User: The target is the PTS transporter subunit EIIB from Paenibacillus, possibly a single domain of it: MNYDQLAKEILSRVGGIENVTSVVHCVTRLRFQLKDEGLAKTEELKNLSGVITVMQSGGQYQVVVGNEVPDVHKAITKIRKWSSDDEETLIPMTKKHPKETSSIVLLI

The starting design is a 75-residue minibinder: SEDIKEVFYLLLLLFFAKDEKEEEKYREKLKKYPRKDDIKYIVKMFKKDYDENDEEERKEKKKYMKKAEKVLKEQ

Here is the predicted structure of the unmutated complex.
Amino acid sequence: MNYDQLAKEILSRVGGIENVTSVVHCVTRLRFQLKDEGLAKTEELKNLSGVITVMQSGGQYQVVVGNEVPDVHKAITKIRKWSSDDEETLIPMTKKHPKETSSIVLLI
Amino acid sequence: SEDIKEVFYLLLLLFFAKDEKEEEKYREKLKKYPRKDDIKYIVKMFKKDYDENDEEERKEKKKYMKKAEKVLKEQ
């Protein structure tokens, strides 16, 4: 799979990099905060090879990619350039039961 | 590692199956997978895919967990 190509196609269909306030990922999905969700081309995204589906919930625009989501997220942040420069990832709350952002290790 | 990628993918397809026919297809493939502990591990990882503070995501998680439990029960 060409993660750089998929990242470009996703970004163009969520309204471009200037429409993206933030993007994180969990186990299977990218979670976008978009300035204007009306700019997103949801049906085109659902039809992309490498995208399983798209969901909107709780003010997030979620693109389900699957187990390769960390690689796609990394490719997206390279395009933005400023997000990859902040690689020092804050450790999620380690208290009782924090919501975790996780990367999937494909080799496990 | 290739086997775990396949389990991950089959569980994902099971979760988003559009009808019972697709669901049964993926469940049967998972039933043939010999290492039940790999399936349990991946299911545990998928539990982290959901925002517990979002009601819609809690409902989605519950639905997925029921499908996954059925697979594990049939092993």

Where do the two meet?

Reply: The binder's helices lie against target loops around Val27, Thr28 and Gly66, and against strands carrying Arg29, Arg31, Ile52 and Val64. All structures and binding effects discussed here are computed, not measured. Each mutant is compared with the parent, the leading design at that point, and mutations always refer to the binder.

User: What does p.Lys5Gly do in helix 1?

Reply: The modelled interface deteriorates, and the parent stays. Binder Lys5 only grazes target Asn67 and Leu106, yet the mutant cannot be placed reliably. Such light contacts explain little, though glycine's flexibility may weaken the helix.

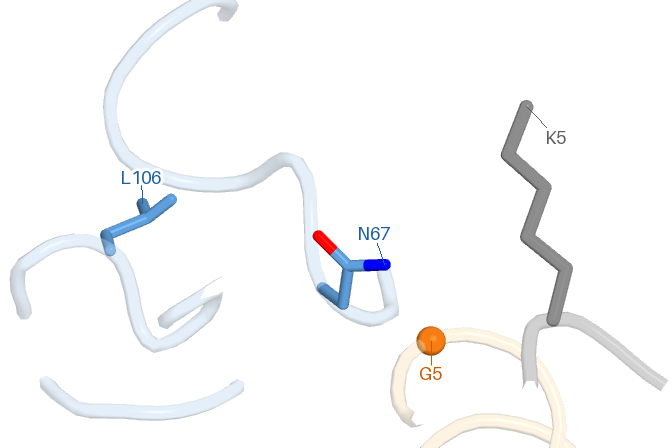
The p.Lys5Gly site near target Asn67 and Leu106, with the old side chain gray, the new one orange and target residues blue. In every panel, a dashed line is a polar contact in that particular model; some don't hold up in repeat predictions, and the text doesn't count them.

User: What about p.Phe8Trp with p.Asp49Asn?

Reply: The calculation disfavors the pair, and the binding position becomes uncertain. Binder Phe8 rests against target Val27, Thr28, Gly66 and Asn67. Binder Asp49, in helix 3, hydrogen-bonds to the target's Val27–Thr28 loop and Arg31 and forms a salt bridge with Arg29. Tryptophan adds bulk and asparagine removes the charge, so either could be responsible.

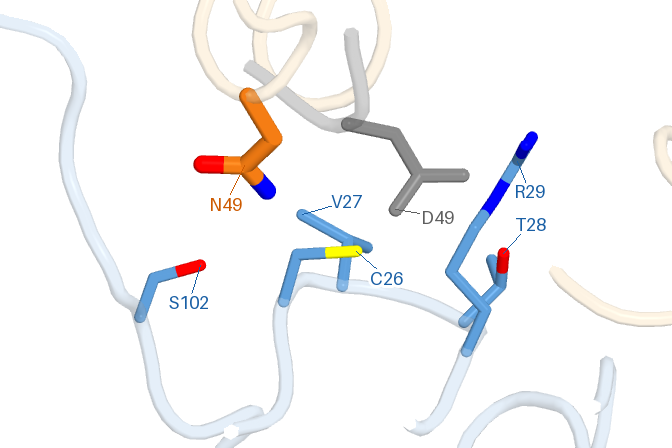
The p.Asp49Asn site, laid onto the parent's pose, with target Cys26, Val27, Thr28 and Arg29.

User: How does p.Phe16Met fare?

Reply: Predicted binding is essentially unchanged, so the parent stays. The helix 1 ring covers target Ile52, Thr53 and Val64, whereas methionine reaches only Thr53. Binder Asp54 gains a hydrogen bond to the target's Gly58 backbone, perhaps offsetting the lost packing.

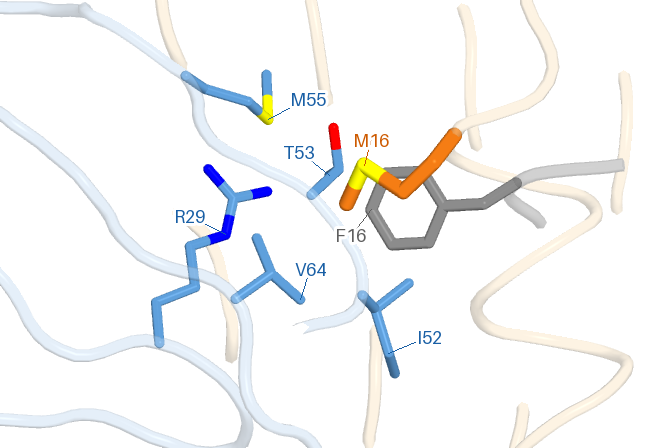
The p.Phe16Met site with target Ile52, Thr53, Met55 and Val64.

User: And p.Glu60Ser, in helix 4?

Reply: The calculation is indifferent, and the mutation is not kept. Binder Glu60 pairs with target Arg29 and leans on Met55, while serine makes no lasting contact. This salt bridge seems dispensable, perhaps because binder Asp49 also pairs with Arg29.

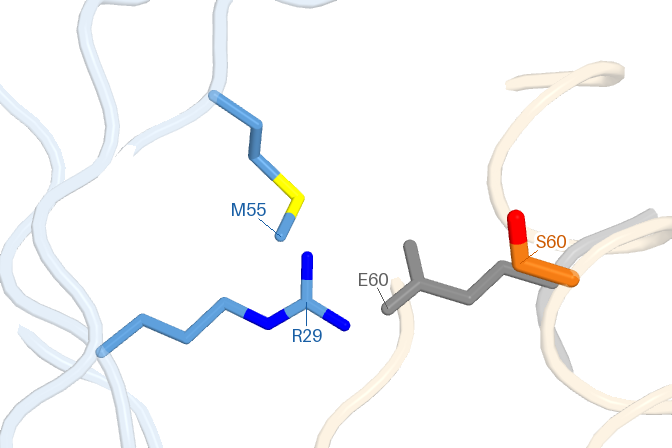
The p.Glu60Ser site with target Arg29 and Met55.

User: What comes of p.Phe46Ile with p.Asp54Val?

Reply: This mutant is a poorer predicted binder, with no dependable placement. In the parent, Phe46 in helix 3 lies against target Val27 and Thr28, and the loop residue Asp54 skims target Ser57 and Gly58. One mutation removes a ring and the other a charge, and this mutant cannot separate their effects.

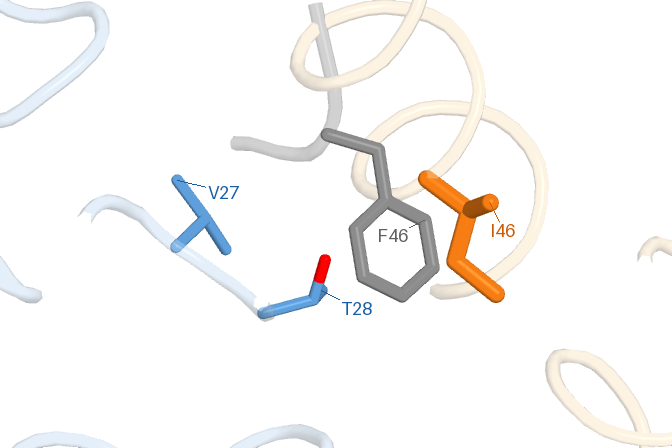
The p.Phe46Ile site with target Val27 and Thr28.

User: What does p.Phe46Ile do alone?

Reply: The modelled interface improves, and this becomes the parent. Isoleucine merely brushes target Thr28. Elsewhere, binder Lys5 gains a salt bridge with target Glu68, while binder Phe8 loses touch with target Gly66. The smaller side chain may let the binder settle differently. The result also points to p.Asp54Val as the liability in the preceding pair.

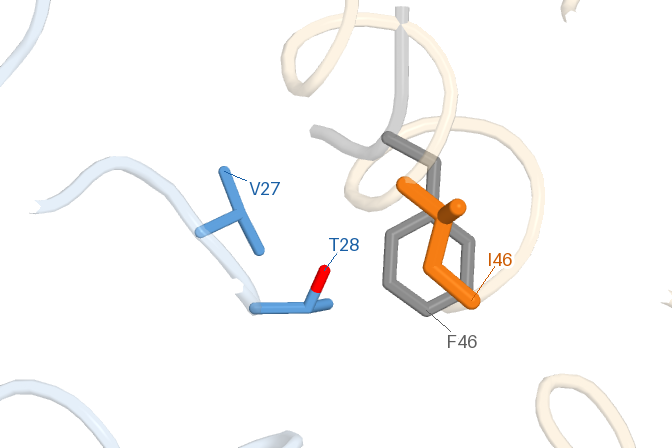
The p.Phe46Ile site beside target Val27 and Thr28.

User: How about p.Asp54Gln?

Reply: It is expected to reduce affinity sharply. In the current parent, Asp54 hydrogen-bonds to target Ser57, but with glutamine no convincing complex emerges. Glutamine can form hydrogen bonds too, so its extra length or missing charge may be the problem.

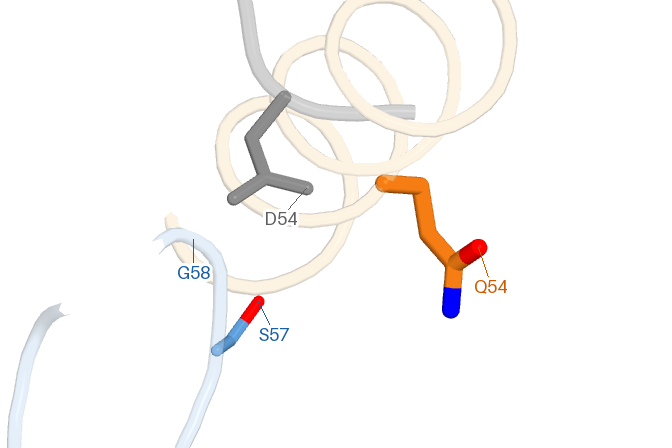
The p.Asp54Gln site, laid onto the parent's pose, with target Ser57 and Gly58.

User: And p.Asp54Ile?

Reply: The calculation strongly disfavors it, again leaving the placement unresolved. Isoleucine's side chain cannot hydrogen-bond to target Ser57, and its branching may also suit the binder's loop poorly.

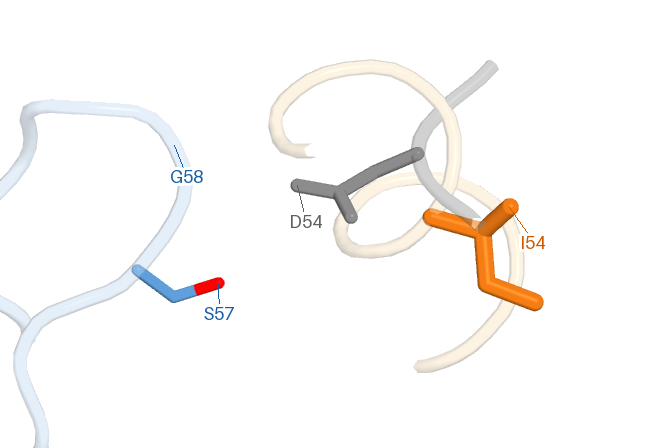
The p.Asp54Ile site with target Ser57 and Gly58.

User: What happens with p.Tyr50His, in the same loop?

Reply: The modelled interface deteriorates, so the parent stays. Binder Tyr50 has only glancing contact with target Arg29 and Arg31, yet the histidine mutant has no trustworthy docked position. The contacts leave this unexplained.

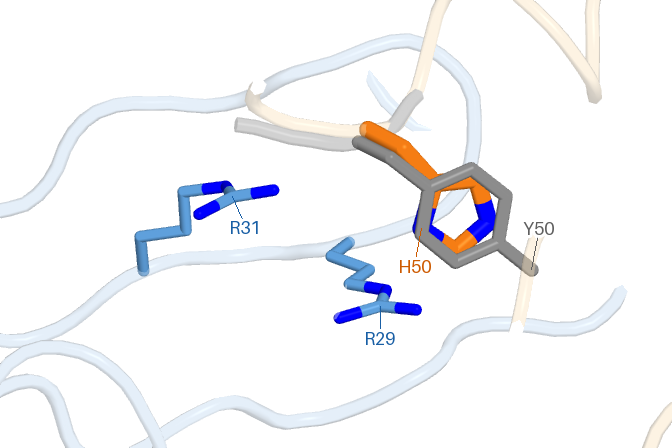
The p.Tyr50His site with target Arg29 and Arg31.

User: What about p.Phe8Leu?

Reply: This is a much poorer predicted binder. The parent's ring sits against target Val27, Thr28 and Asn67, and with leucine the binding position is undefined. Leucine is also hydrophobic, so the gap between these target loops probably calls for a broad, flat shape as well.

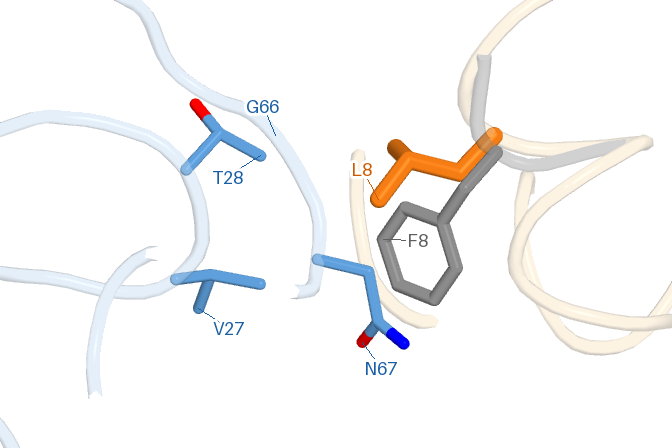
The p.Phe8Leu site, laid onto the parent's pose, with target Val27, Thr28, Gly66 and Asn67.

User: How does p.Glu57Leu do in helix 4?

Reply: A large drop in affinity is expected, and the mutant cannot be docked with certainty. Binder Glu57 forms a salt bridge with target Arg31 and a hydrogen bond with Gln62. Leucine can make neither, and would put a nonpolar group against polar partners.

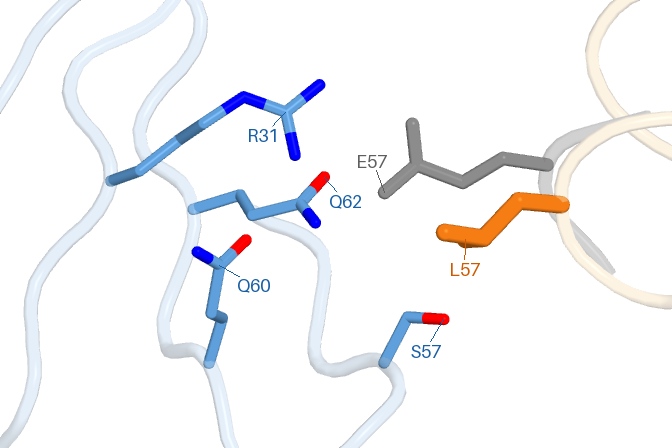
The p.Glu57Leu site, laid onto the parent's pose, with target Arg31, Ser57, Gln60 and Gln62.

User: And p.Leu12Asn, in helix 1?

Reply: The modelled interface deteriorates severely. Binder Leu12 nestles against target Thr28 and Ile52, while the asparagine mutant finds no reliable position. A polar amide is probably costly to bury against this largely nonpolar surface.

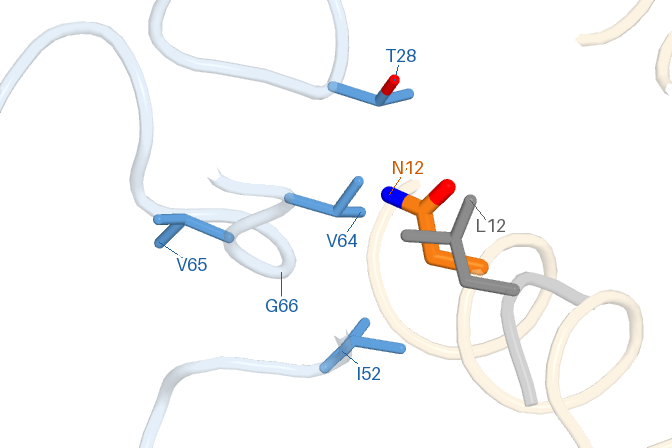
The p.Leu12Asn site with target Thr28, Ile52, Val64, Val65 and Gly66.

User: What does p.Phe8Tyr with p.Phe16Leu give?

Reply: The pair is heavily disfavored by the calculation, and its placement is uncertain. In the parent, Phe8 meets target Val27, Thr28 and Asn67, and Phe16 covers target Thr53, Met55 and Val64. Tyrosine adds a hydroxyl and leucine removes a ring. The earlier tolerance of methionine at binder position 16 makes position 8 the likelier suspect, but neither mutation is tested alone.

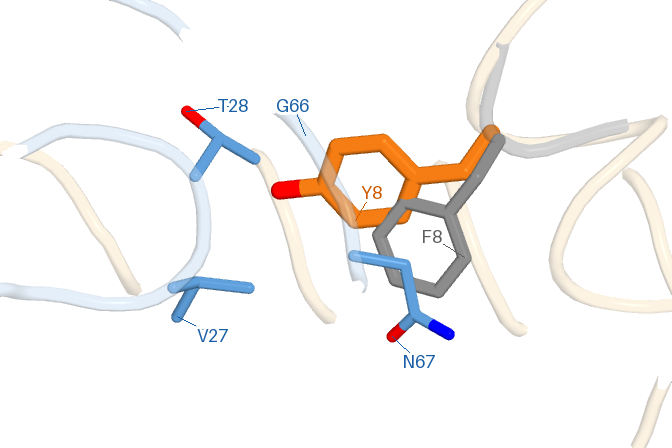
The p.Phe8Tyr site, laid onto the parent's pose, with target Val27, Thr28, Gly66 and Asn67.

User: What about p.Lys5Gly with p.Tyr9Asn?

Reply: Together they are expected to enhance affinity, and both enter the parent. Binder position 5 gives up its salt bridge with target Glu68 and only brushes Asn67. Binder position 9 trades packing against target Ile52 for a hydrogen bond to the Asn67 backbone. Binder Phe8, Ile46 and Asp49 also gain packing against target Gly66, Thr28 and Cys26, respectively, suggesting a closer fit. Since p.Lys5Gly alone is disfavored in the starting design, asparagine may drive the gain, but no mutant isolates it.

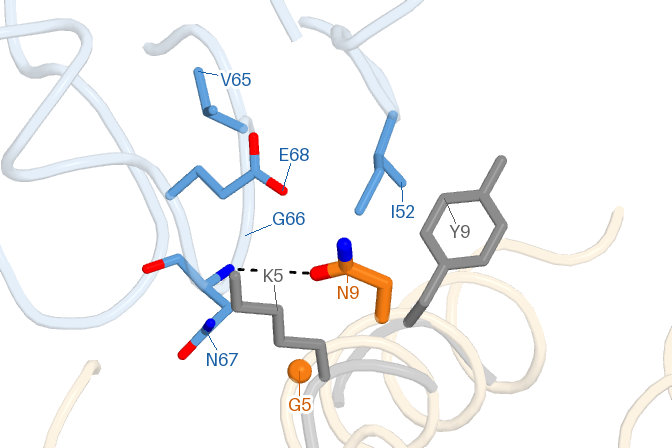
The p.Tyr9Asn and p.Lys5Gly sites with target Ile52, Val65, Gly66, Asn67 and Glu68.

User: How does p.Leu13Arg fare in helix 1?

Reply: It yields a better predicted binder and is carried forward. Both side chains lie against target Ile52, so the contacts do not explain the gain. Arginine's long stem may preserve the packing while its charged tip reaches water.

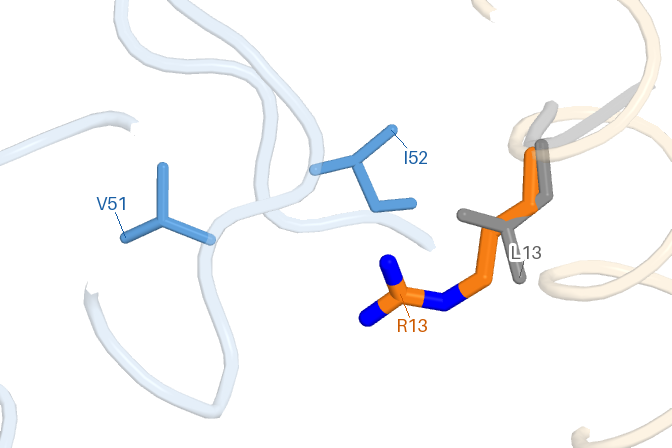
The p.Leu13Arg site with target Val51 and Ile52.

User: What does p.Asp54Val do alone?

Reply: Affinity is expected to fall steeply, and no clear binding position remains. Like isoleucine, valine has no side-chain group to hydrogen-bond with target Ser57. This supports the suspicion raised by its earlier pairing with p.Phe46Ile.

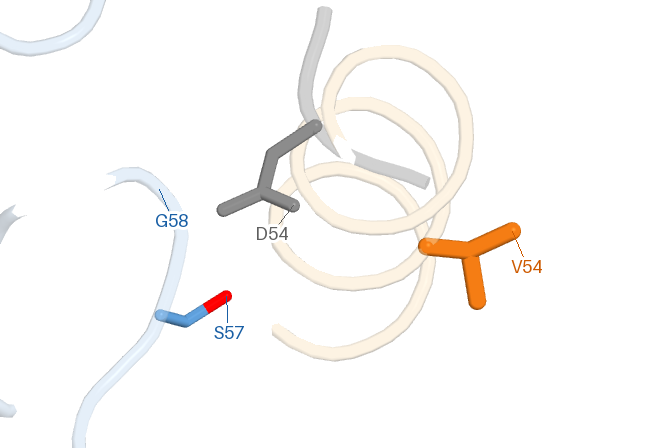
The p.Asp54Val site, laid onto the parent's pose, with target Ser57 and Gly58.

User: And p.Met45Leu, in helix 3?

Reply: The modelled interface is about as good as before, and the parent keeps methionine. Either residue just grazes target Val27, consistent with a peripheral position that accepts both nonpolar side chains.

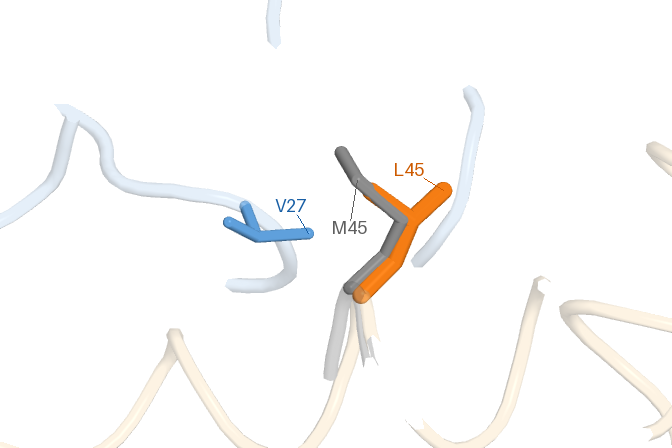
The p.Met45Leu site with target Val27.

User: What comes of p.Asp54Glu with p.Glu57Gly?

Reply: This mutant is a far poorer predicted binder. Neither new residue holds a lasting contact, so the bonds to target Ser57, Arg31 and Gln62 disappear. Binder Asn9 also loses a hydrogen bond to target Glu68, and binder Phe16 leaves target Ile52. A new hydrogen bond from binder Tyr50 to target Arg29 evidently does not compensate. Both positions are sensitive in other mutants, so either mutation could contribute.

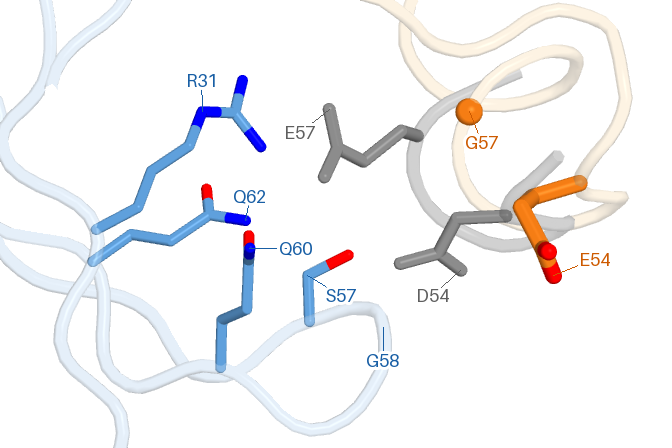
The p.Glu57Gly and p.Asp54Glu sites with target Arg31, Ser57, Gly58, Gln60 and Gln62.

User: What about p.Tyr64His, in helix 4?

Reply: The calculation favors it, and it joins the parent. Neither tyrosine nor histidine keeps contact with the target, so the interface offers no explanation. An effect on the binder's own fold is possible.

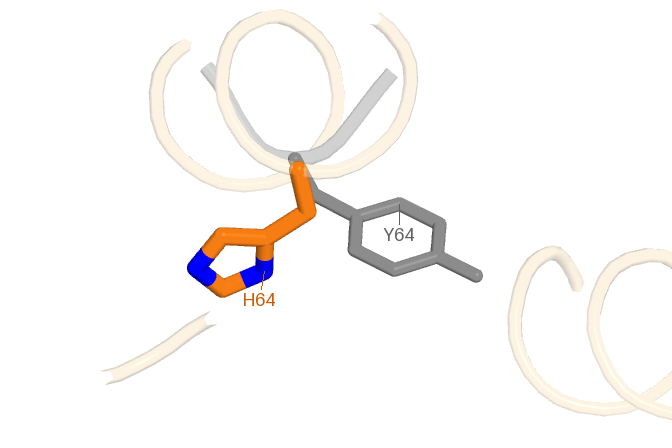
The p.Tyr64His site, with no target residue close enough to be drawn.

User: Which design leads overall?

Reply: The one carrying p.Lys5Gly, p.Tyr9Asn, p.Leu13Arg, p.Phe46Ile and p.Tyr64His. It is a far better predicted binder than the starting design, and its interface is modelled with confidence.

Its sequence is: SEDIGEVFNLLLRLFFAKDEKEEEKYREKLKKYPRKDDIKYIVKMIKKDYDENDEEERKEKKKHMKKAEKVLKEQ

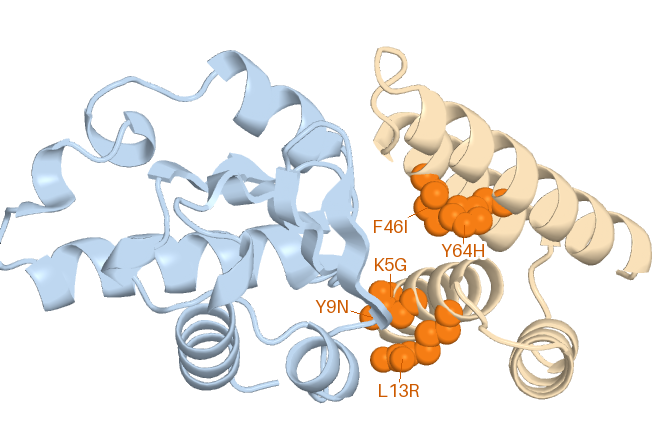
The whole final complex, with the target pale blue, the binder pale orange and side chains that differ from the start as orange spheres.

User: What does this target want from a binder?

Reply: The predictions favor hydrophobic packing from helix 1 beside a set of acidic anchors. The packing comes from binder Phe8, against target Val27, Thr28, Gly66 and Asn67, and binder Leu12, against target Thr28, Ile52 and Gly66. Binder Phe16 extends it across the target's strands, although methionine does about as well.

Among the anchors, binder Asp54 offers a short acidic side chain to target Ser57 and Gly58, and binder Glu57 reaches target Arg31 and Gln62. Binder Asp49 ties the target's Val27–Thr28 loop to Arg29 and looks central, though it is never mutated alone.

Around these, the calculation favors isoleucine at binder position 46, arginine at 13, histidine at 64, and asparagine at 9 together with glycine at 5, the asparagine bonding to target Asn67 and Glu68. Binder positions 45 and 60 tolerate the substitutions tried.

The predictions argue against shrinking binder Phe8 to leucine, making Leu12 polar, swapping Tyr50 for histidine, lengthening or neutralizing Asp54, and removing the acid from Glu57.